# Designing a nanobody against three-finger toxin 3

The target is three-finger toxin 3 from Colubroidea.

Target sequence: MKTLLLILGVVAFVYLEPGYTTNCFTCTTWTLSCREFEKCPPDKGTCFKRWNSTGIAIRRRYTRGCAAACPNPVGNEKVFCCVTDNCNK

Starting nanobody, numbered sequentially along the chain: QVQLQESGGGLVQAGGSLRLSCVASGRSISDNRNVWFRQAPGKERKFVAAIRGSSTYYAESVKGRFTISRDNAKNTVHLQMNSLKPEDTAVYYCHSQDRKYNEAYWGKGTQVTVSS

The two are predicted to dock like this:
């Protein structure tokens, strides 16, 4: 039992792919408050936050997540990117 | 600032091998997350492989054929590409993420062409 539990612990650790170290916030919110985050997939080492810079500020919707590389802004979109854990609040 | 320069691309027959190098100047990239991307004509840039510390990760399409490595003394990242297929034809880009300064850098790319 103890040996099996140690083996299962080691196996679980091995299933986590090397190089995956970035945590990012993942909220899509109308506010600056965000408490949802994930451990990004190993191919996604960049955190982003994006929003549309037009219109009135109280209608600004922030989308957050993980990306492989910083997304290119589309139209009047602004994108903030960073590469440290939970940097995209 | 960090500048990245790729080399080692070229024309190779299917089943062949190439070794890409990415030499960094300015600051050390040994502690960075160093990544290879590739972009085929008319397609989006796609993840190939990453290395940070002793940890490596590969796209499924290249796993077992490609190996990423780092030479800290030469401030260089390599991509060994074996068993090349025509679908591996792309411009290969070196990318480096410096978590200390929250900065990211791109190389200019090197062409790899795999003929059938």
């Amino acid at each position: 039992m103890k040996t099996l539990l140690l083996i299962l612990g080691v196996v679980a650790f091995v299933y986590l792919e090397p190089g995956y170290t970035t945590n990012c916030f993942t909220c899509t919110t109308w506010t600056l408050s965000c408490r949802e985050f994930e451990k990004c997939p190993p191919d996604k080492g960049t955190c982003f936050k994006r929003w549309n810079s037009t219109g009135i500020a109280i209608r600004r919707r922030y989308t957050r997540g993980c990306a492989a590389a910083c997304p290119n802004p589309v139209g009047n979109e602004k994108v903030f990117c960073c590469v440290t854990d939970n940097c995209n609040k | 600032q960090v500048q990245l320069q790729e080399s080692g691309g070229g024309l190779v027959q299917a089943g062949g091998s190439l070794r890409l190098s990415c030499v960094a100047s300015g600051r050390s990239i040994s502690d960075n997350r160093n990544v290879w991307f590739r972009q085929a004509p008319g397609k989006e840039r796609k993840f190939v492989a990453a290395i940070r510390g002793s940890s490596t990760y590969y796209a499924e399409s290249v796993k077992g054929r490609f190996t990423i490595s780092r030479d800290n003394a030469k401030n260089t990242v390599h991509l060994q590409m074996n068993s090349l297929k025509p679908e591996d034809t792309a411009v290969y880009y070196c990318h480096s993420q410096d978590r200390k300064y929250n900065e990211a850098y791109w190389g200019k790319g090197t062409q790899v062409t795999v003929s059938s």

Nothing here is measured in a laboratory: every structure and outcome is a computer prediction.

## Trial 1: G53F and S55G

What happens when the binder's CDR2 takes phenylalanine for Gly53 and glycine for Ser55?

Result: A predicted loss, so the starting sequence remains the working design. Neither original residue has steady target contact, nor does Phe53, and Gly55 only grazes target Tyr20. The pose shifts: binder Arg33 changes hydrogen-bond partners, while Gln97 and Asn102 lose their bonds to target Thr46 and the Val83 backbone. Neither replacement can be blamed alone.

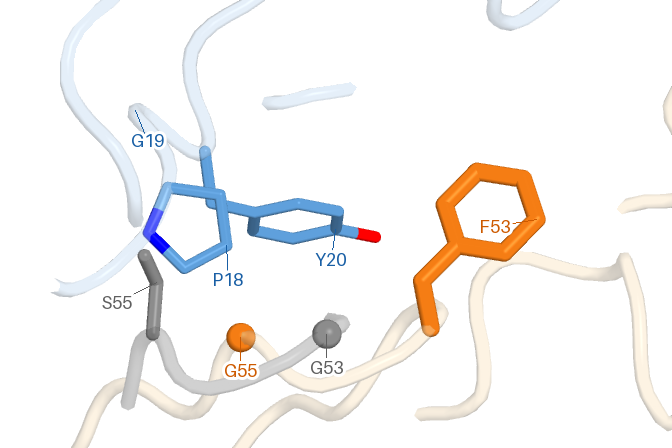
G53F and S55G near target Pro18, Gly19 and Tyr20, with old side chains gray, new ones orange and target residues blue. The close-ups each come from a single predicted structure, whose polar contacts are dashed; the text counts only contacts that most of the models share.

## Trial 2: G53F and A104M

What if G53F is paired with methionine in place of CDR3's Ala104?

Result: This variant is predicted to bind better and becomes the working design. Ala104 has no stable contact, whereas Met104 reaches target Cys81 and Val83. Phe53 just brushes target Pro18. Covering a nonpolar patch with the longer methionine is a plausible explanation, although that replacement is not tested alone.

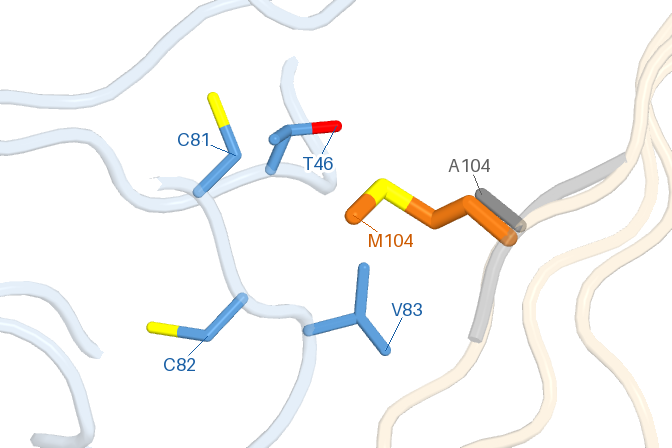
A104M beside target Thr46, Cys81, Cys82 and Val83.

## Trial 3: R33Y and S55N

How does the binder fare with tyrosine for Arg33 in CDR1 and asparagine for Ser55 in CDR2?

Result: The predicted loss is large, and neither replacement is kept. Tyr33 preserves arginine's hydrogen bond to the target's Pro42 backbone. Asn55 trades serine's contact with target Tyr20 for contact with Glu17 and a hydrogen bond to the Pro18 backbone, while binder Tyr57 loses target Asp43. These exchanges do not readily explain so large an effect.

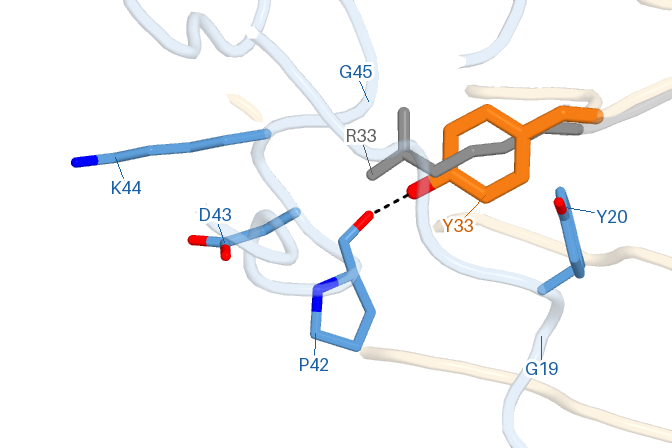
R33Y with target Gly19, Tyr20 and Pro42 through Gly45.

## Trial 4: S55G and R99M

What follows from trimming Ser55 to glycine while CDR3's charged Arg99 becomes methionine?

Result: A predicted gain, and both replacements join the working design. Arg99 forms a salt bridge with target Asp85 and hydrogen bonds to Thr22 and the Val83 backbone. Met99 gives these up and lies against target Thr21, Thr22 and Val83.

In CDR2, Ser55's contact with target Tyr20 gives way to light Gly55 contacts along the Tyr15 to Tyr20 stretch. Binder Arg52 and Phe53 now settle against Tyr20, though Arg52 loses its hydrogen bond to the target's Gly19 backbone. Improved packing may outweigh the lost polar bonds, but each replacement's share is unknown.

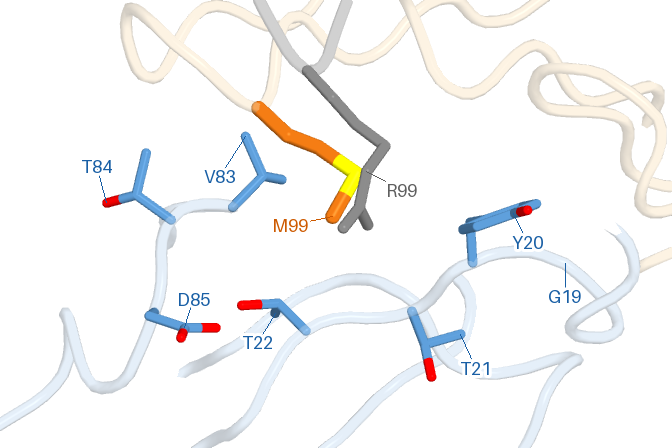
R99M among target Thr21, Thr22, Val83 and Asp85.

## Trial 5: F53M and S54G

How does CDR2 respond to methionine for Phe53 and glycine for Ser54?

Result: The pair is predicted to bind worse and is set aside. Met53 contacts target Tyr15 in place of Tyr20, and Gly54 loses serine's faint contact with target Tyr15 and Leu16. The cost could come from removing an aromatic partner for Tyr20, from loosening the loop, or both.

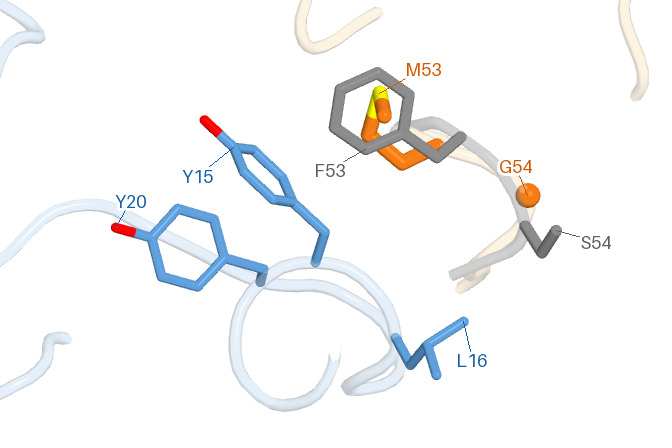
F53M and S54G near target Tyr15, Leu16 and Tyr20.

## Trial 6: G55H

What does a histidine ring do in place of the binder's Gly55?

Result: Predicted binding is about the same, and glycine stays. His55 rests against target Tyr20, which glycine only skims, but binder Phe53 loses its own contact with that residue. One interaction appears to substitute for the other.

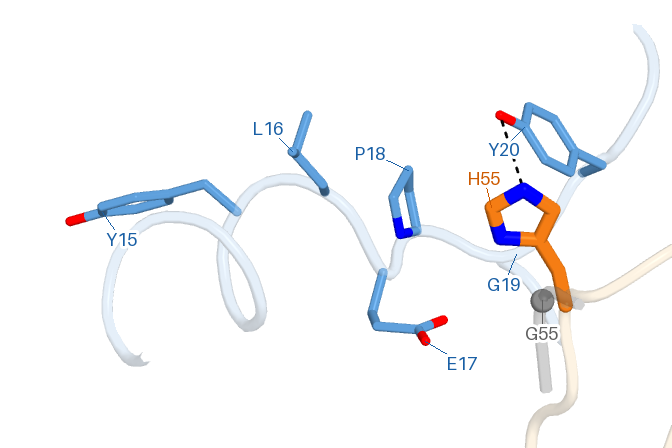
G55H alongside target Tyr15 through Tyr20.

## Trial 7: F53W and T56P

What comes of enlarging Phe53 to tryptophan and replacing Thr56, also in CDR2, with proline?

Result: A predicted loss leaves the working design unchanged. Trp53 still meets target Tyr20, and Pro56 brushes target Pro18 and Gly19 as threonine does. Binder Ser54 even gains a hydrogen bond to the target's Glu17 backbone. The contacts do not account for the loss; ring bulk or proline's rigidity might.

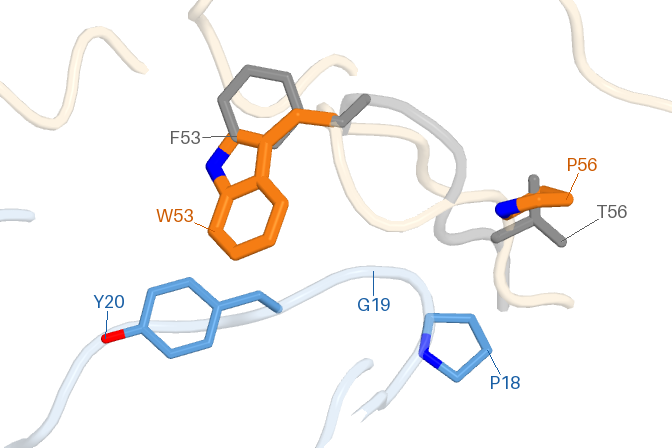
F53W and T56P near target Pro18, Gly19 and Tyr20.

## Trial 8: R52S

What is the effect of shortening CDR2's Arg52 to serine?

Result: The variant is predicted to bind far worse, so Arg52 stays. Arginine lies against target Tyr20, which serine hardly reaches, and a new hydrogen bond from binder Ser54 to the Tyr20 backbone does not compensate. This single replacement isolates the importance of Arg52, whose long chain and flat, charged tip probably suit an aromatic neighbor.

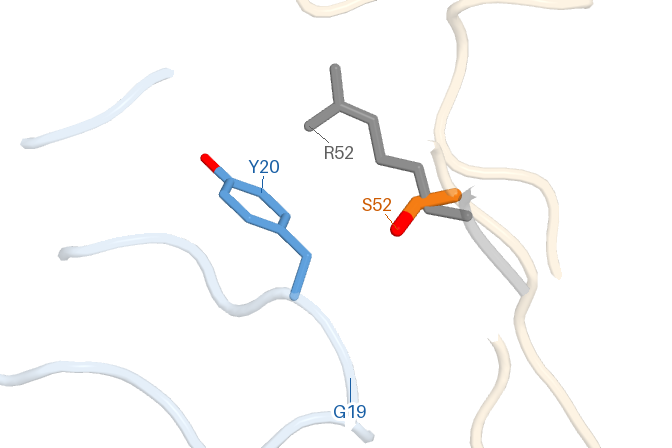
R52S beside target Gly19 and Tyr20.

## Trial 9: R33N and F53Y

Suppose the binder's Arg33 shrinks to asparagine and Phe53 gains a hydroxyl as tyrosine. What follows?

Result: A large predicted loss, and both are discarded. In the working design, Arg33 hydrogen-bonds to the target backbone at Gly19 and Pro42, and Phe53 touches target Tyr20. The variant cannot be placed reliably, so its contacts are unknown. Asparagine may be too short to span those backbone sites, though the added hydroxyl could also matter.

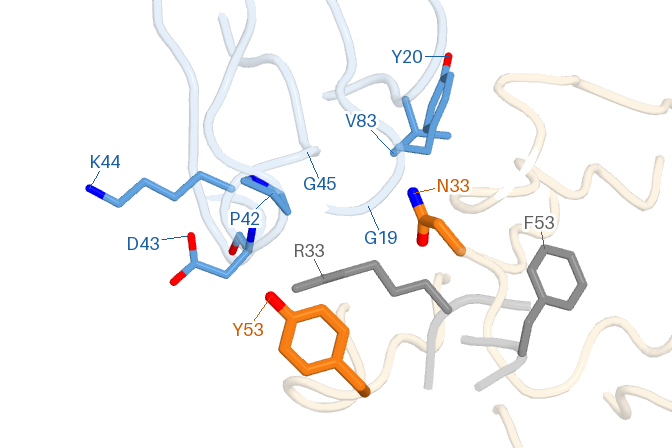
R33N and F53Y with target Gly19, Tyr20, Pro42 through Gly45, and Val83.

## Trial 10: S54L

How does leucine compare with the small, polar Ser54 in CDR2?

Result: Leucine brings a predicted gain and enters the working design. Where serine only grazes target Tyr15 and Leu16, Leu54 nestles against both, and its backbone hydrogen-bonds to that of Tyr15. A larger nonpolar side chain seems to suit this hydrophobic, helical patch and may help align the backbones.

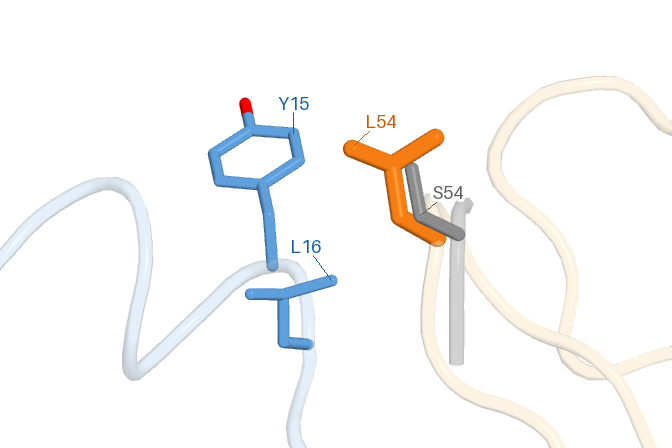
S54L next to target Tyr15 and Leu16.

## Trial 11: A50G and R52L

What if CDR2's Ala50 becomes glycine and Arg52 becomes leucine?

Result: Predicted binding is far worse, and the pair is dropped. Ala50 makes only slight contact with target Gly19, while Arg52 leans on target Tyr20. No dependable arrangement emerges for the variant. Together with R52S, this suggests that neither a small polar nor a branched nonpolar residue stands in for arginine, although A50G may contribute.

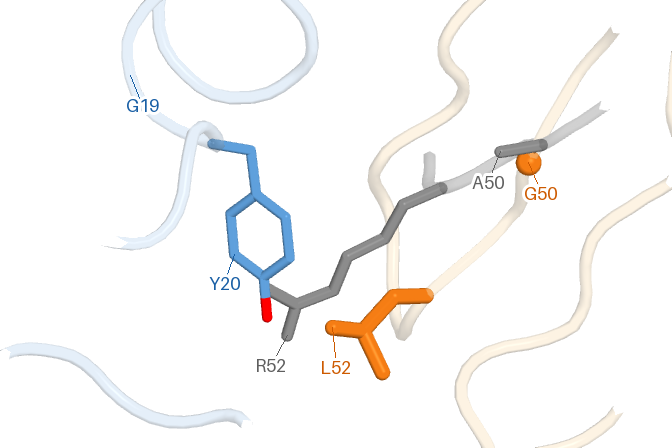
A50G and R52L near target Gly19 and Tyr20.

## Trial 12: D98T and N102L

In CDR3, what happens with threonine for Asp98 and leucine for Asn102?

Result: The working design stands, as the pair gives a large predicted loss. Asp98 scarcely meets target Val83, but Asn102 hydrogen-bonds to its backbone and sits against target Cys82 and Thr84. Leucine's side chain cannot form such a bond. That explanation is tentative, because the variant's placement is uncertain and Asp98 might support the loop's shape.

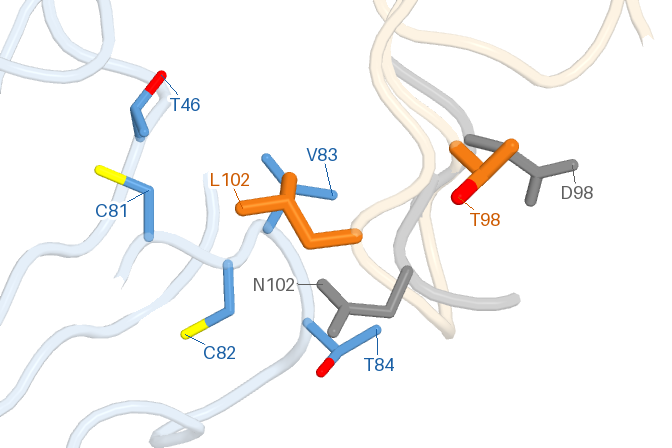
D98T and N102L, overlaid on the earlier design's pose, with target Thr46 and Cys81 through Thr84.

## Trial 13: L54G and M99K

How does the binder fare with glycine for Leu54 in CDR2 and lysine for Met99 in CDR3?

Result: It is predicted to bind much worse, and neither replacement carries forward. Gly54 loses leucine's hold on target Tyr15 and Leu16. Lys99 replaces methionine's packing with hydrogen bonds to target Thr22 and the Thr21 backbone. Binder Phe53 also leaves target Tyr15 and Tyr20, while Arg33 and Arg52 rearrange around target Gly19 and Tyr20. The new polar bonds apparently cannot repay the lost packing.

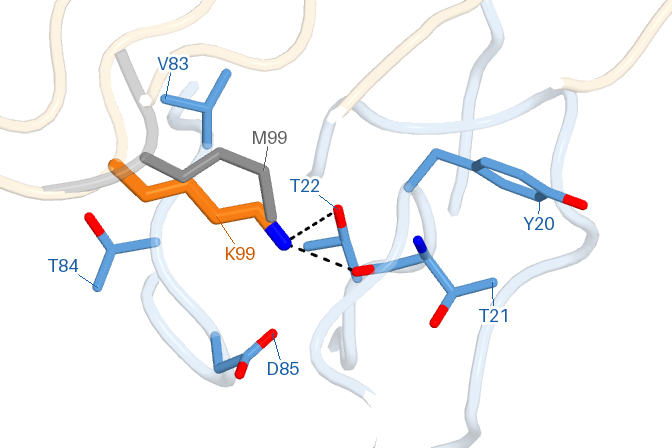
M99K near target Tyr20 through Thr22 and Val83 through Asp85.

## Trial 14: S28T

What does an extra methyl group do when CDR1's Ser28 becomes threonine?

Result: There is essentially no predicted change, and Ser28 is retained. Neither residue makes lasting contact with the target, which fits the neutral effect of a conservative replacement.

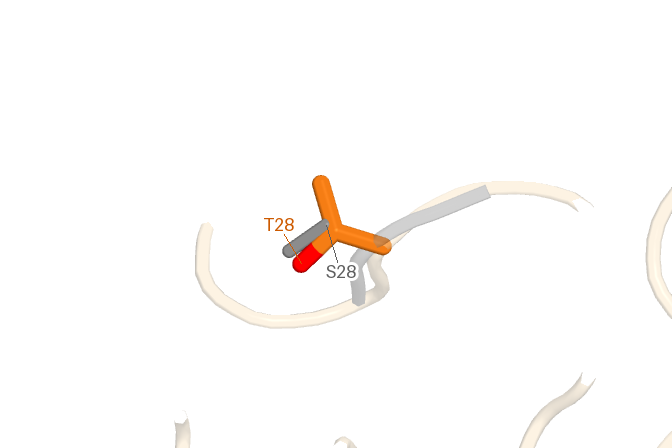
S28T, with no target residue close enough to be drawn.

## Trial 15: L54G and M99R

What if glycine at binder position 54 accompanies a return to the original arginine at 99?

Result: The predicted loss is large, so both are left out. Arg99 recovers its salt bridge to target Asp85 and its bond to the Val83 backbone, but lacks methionine's packing against target Thr21 and Thr22. Gly54 disengages, and target Tyr15 also loses its contact with binder Phe53 and its backbone bond with Gly55. Binder Arg33 releases target Gly19. Restoring a salt bridge does not appear to offset all this.

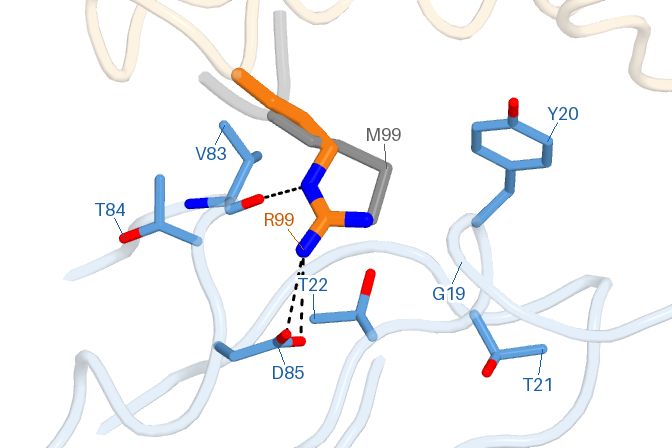
M99R among target Thr21, Thr22, Val83 and Asp85.

## Trial 16: L54G

What does replacing the binder's Leu54 with glycine do by itself?

Result: A predicted loss, and Leu54 stays. Its packing against target Tyr15 and Leu16 and its backbone bond to Tyr15 disappear, as does binder Arg33's bond to target Gly19. Glycine could make the same backbone bond, so leucine probably helps position the loop. The loss is smaller than in trials 13 and 15, implying that lysine and arginine at 99 each add a cost, at least alongside Gly54.

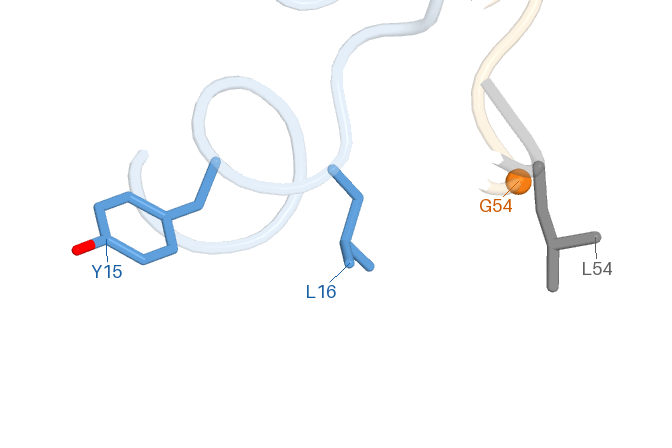
L54G beside target Tyr15 and Leu16.

## Trial 17: L54F and T56A

How do phenylalanine for Leu54 and alanine for Thr56 affect CDR2?

Result: Predicted binding holds roughly level, and the working design is unchanged. Phe54 keeps the packing and backbone bond with target Tyr15 but loses Leu16, and Ala56, like threonine, makes only glancing contact. Binder Gly55 gains a backbone bond with target Gly19, while Phe53 loses target Tyr20. These changes may cancel out.

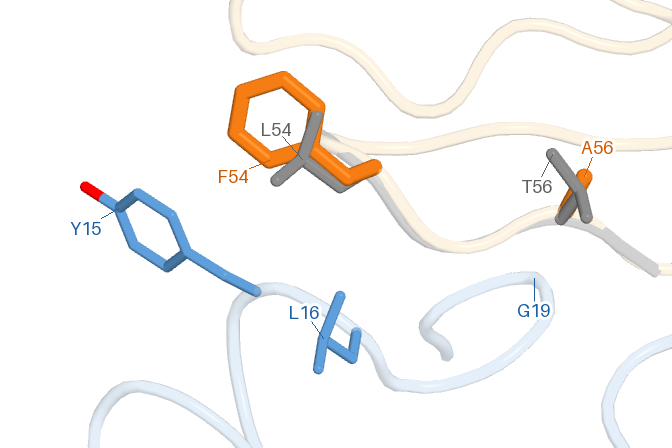
L54F and T56A near target Tyr15, Leu16 and Gly19.

## Trial 18: R33I and F53V

What happens when branched nonpolar residues enter the binder, isoleucine for Arg33 and valine for Phe53?

Result: This pair is predicted to bind far worse and is not adopted. Isoleucine's side chain cannot reproduce arginine's hydrogen bonds to target Gly19 and Pro42, and valine lacks the ring that meets target Tyr15 and Tyr20. Either could matter, but the variant's position is too uncertain to show what remains.

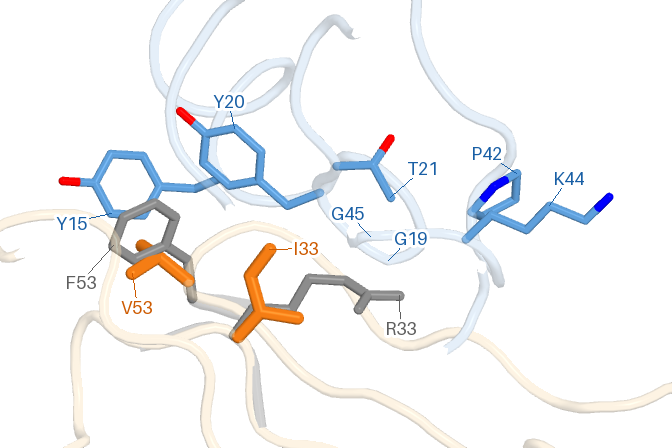
R33I and F53V, overlaid on the earlier design's pose, with target residues including Tyr15, Gly19, Tyr20 and Pro42.

## The design with G53F, S54L, S55G, R99M and A104M

The best design overall comes from trial 10 and includes the replacements kept in trials 2 and 4. It is predicted to bind far better than the starting nanobody, with a confidently modelled interface.

Final sequence: QVQLQESGGGLVQAGGSLRLSCVASGRSISDNRNVWFRQAPGKERKFVAAIRFLGTYYAESVKGRFTISRDNAKNTVHLQMNSLKPEDTAVYYCHSQDMKYNEMYWGKGTQVTVSS

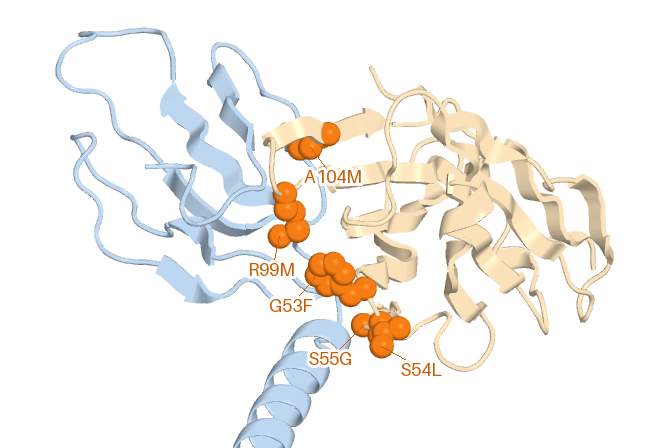
The final complex, with the target pale blue, the binder pale orange and side chains that differ from the start as orange spheres.

## What this target wants from a binder

The predictions favor a CDR2 that fits closely along target Tyr15 to Tyr20. Binder Arg52 lies against Tyr20, Phe53 meets both tyrosines, and a bulky hydrophobic residue at 54, leucine or perhaps phenylalanine, covers Tyr15. Gly55 contributes through its backbone, although histidine there is tolerated in an earlier design.

In CDR3, they favor flexible nonpolar side chains: Met99 against target Thr21 and Thr22, and Met104 against target Cys81 and Val83, though Met104's benefit is never isolated. Polar side chains appear useful at binder Arg33, which links the target's Gly19 and Pro42 backbones, and at Asn102, which bonds to the target's Val83 backbone. The evidence for both comes from paired replacements.

Untested binder positions complete the interface: framework Phe37 and Trp106 around target Ala69, Phe47 and Tyr57 around target Asp43, and Gln97 hydrogen-bonding to target Thr46.

The predictions argue against replacing the binder's Arg52, Arg33 or Asn102, putting glycine at 54, or placing a positive charge at 99 merely because target Asp85 is nearby. They favor a new contact only when it is worth more than those it displaces.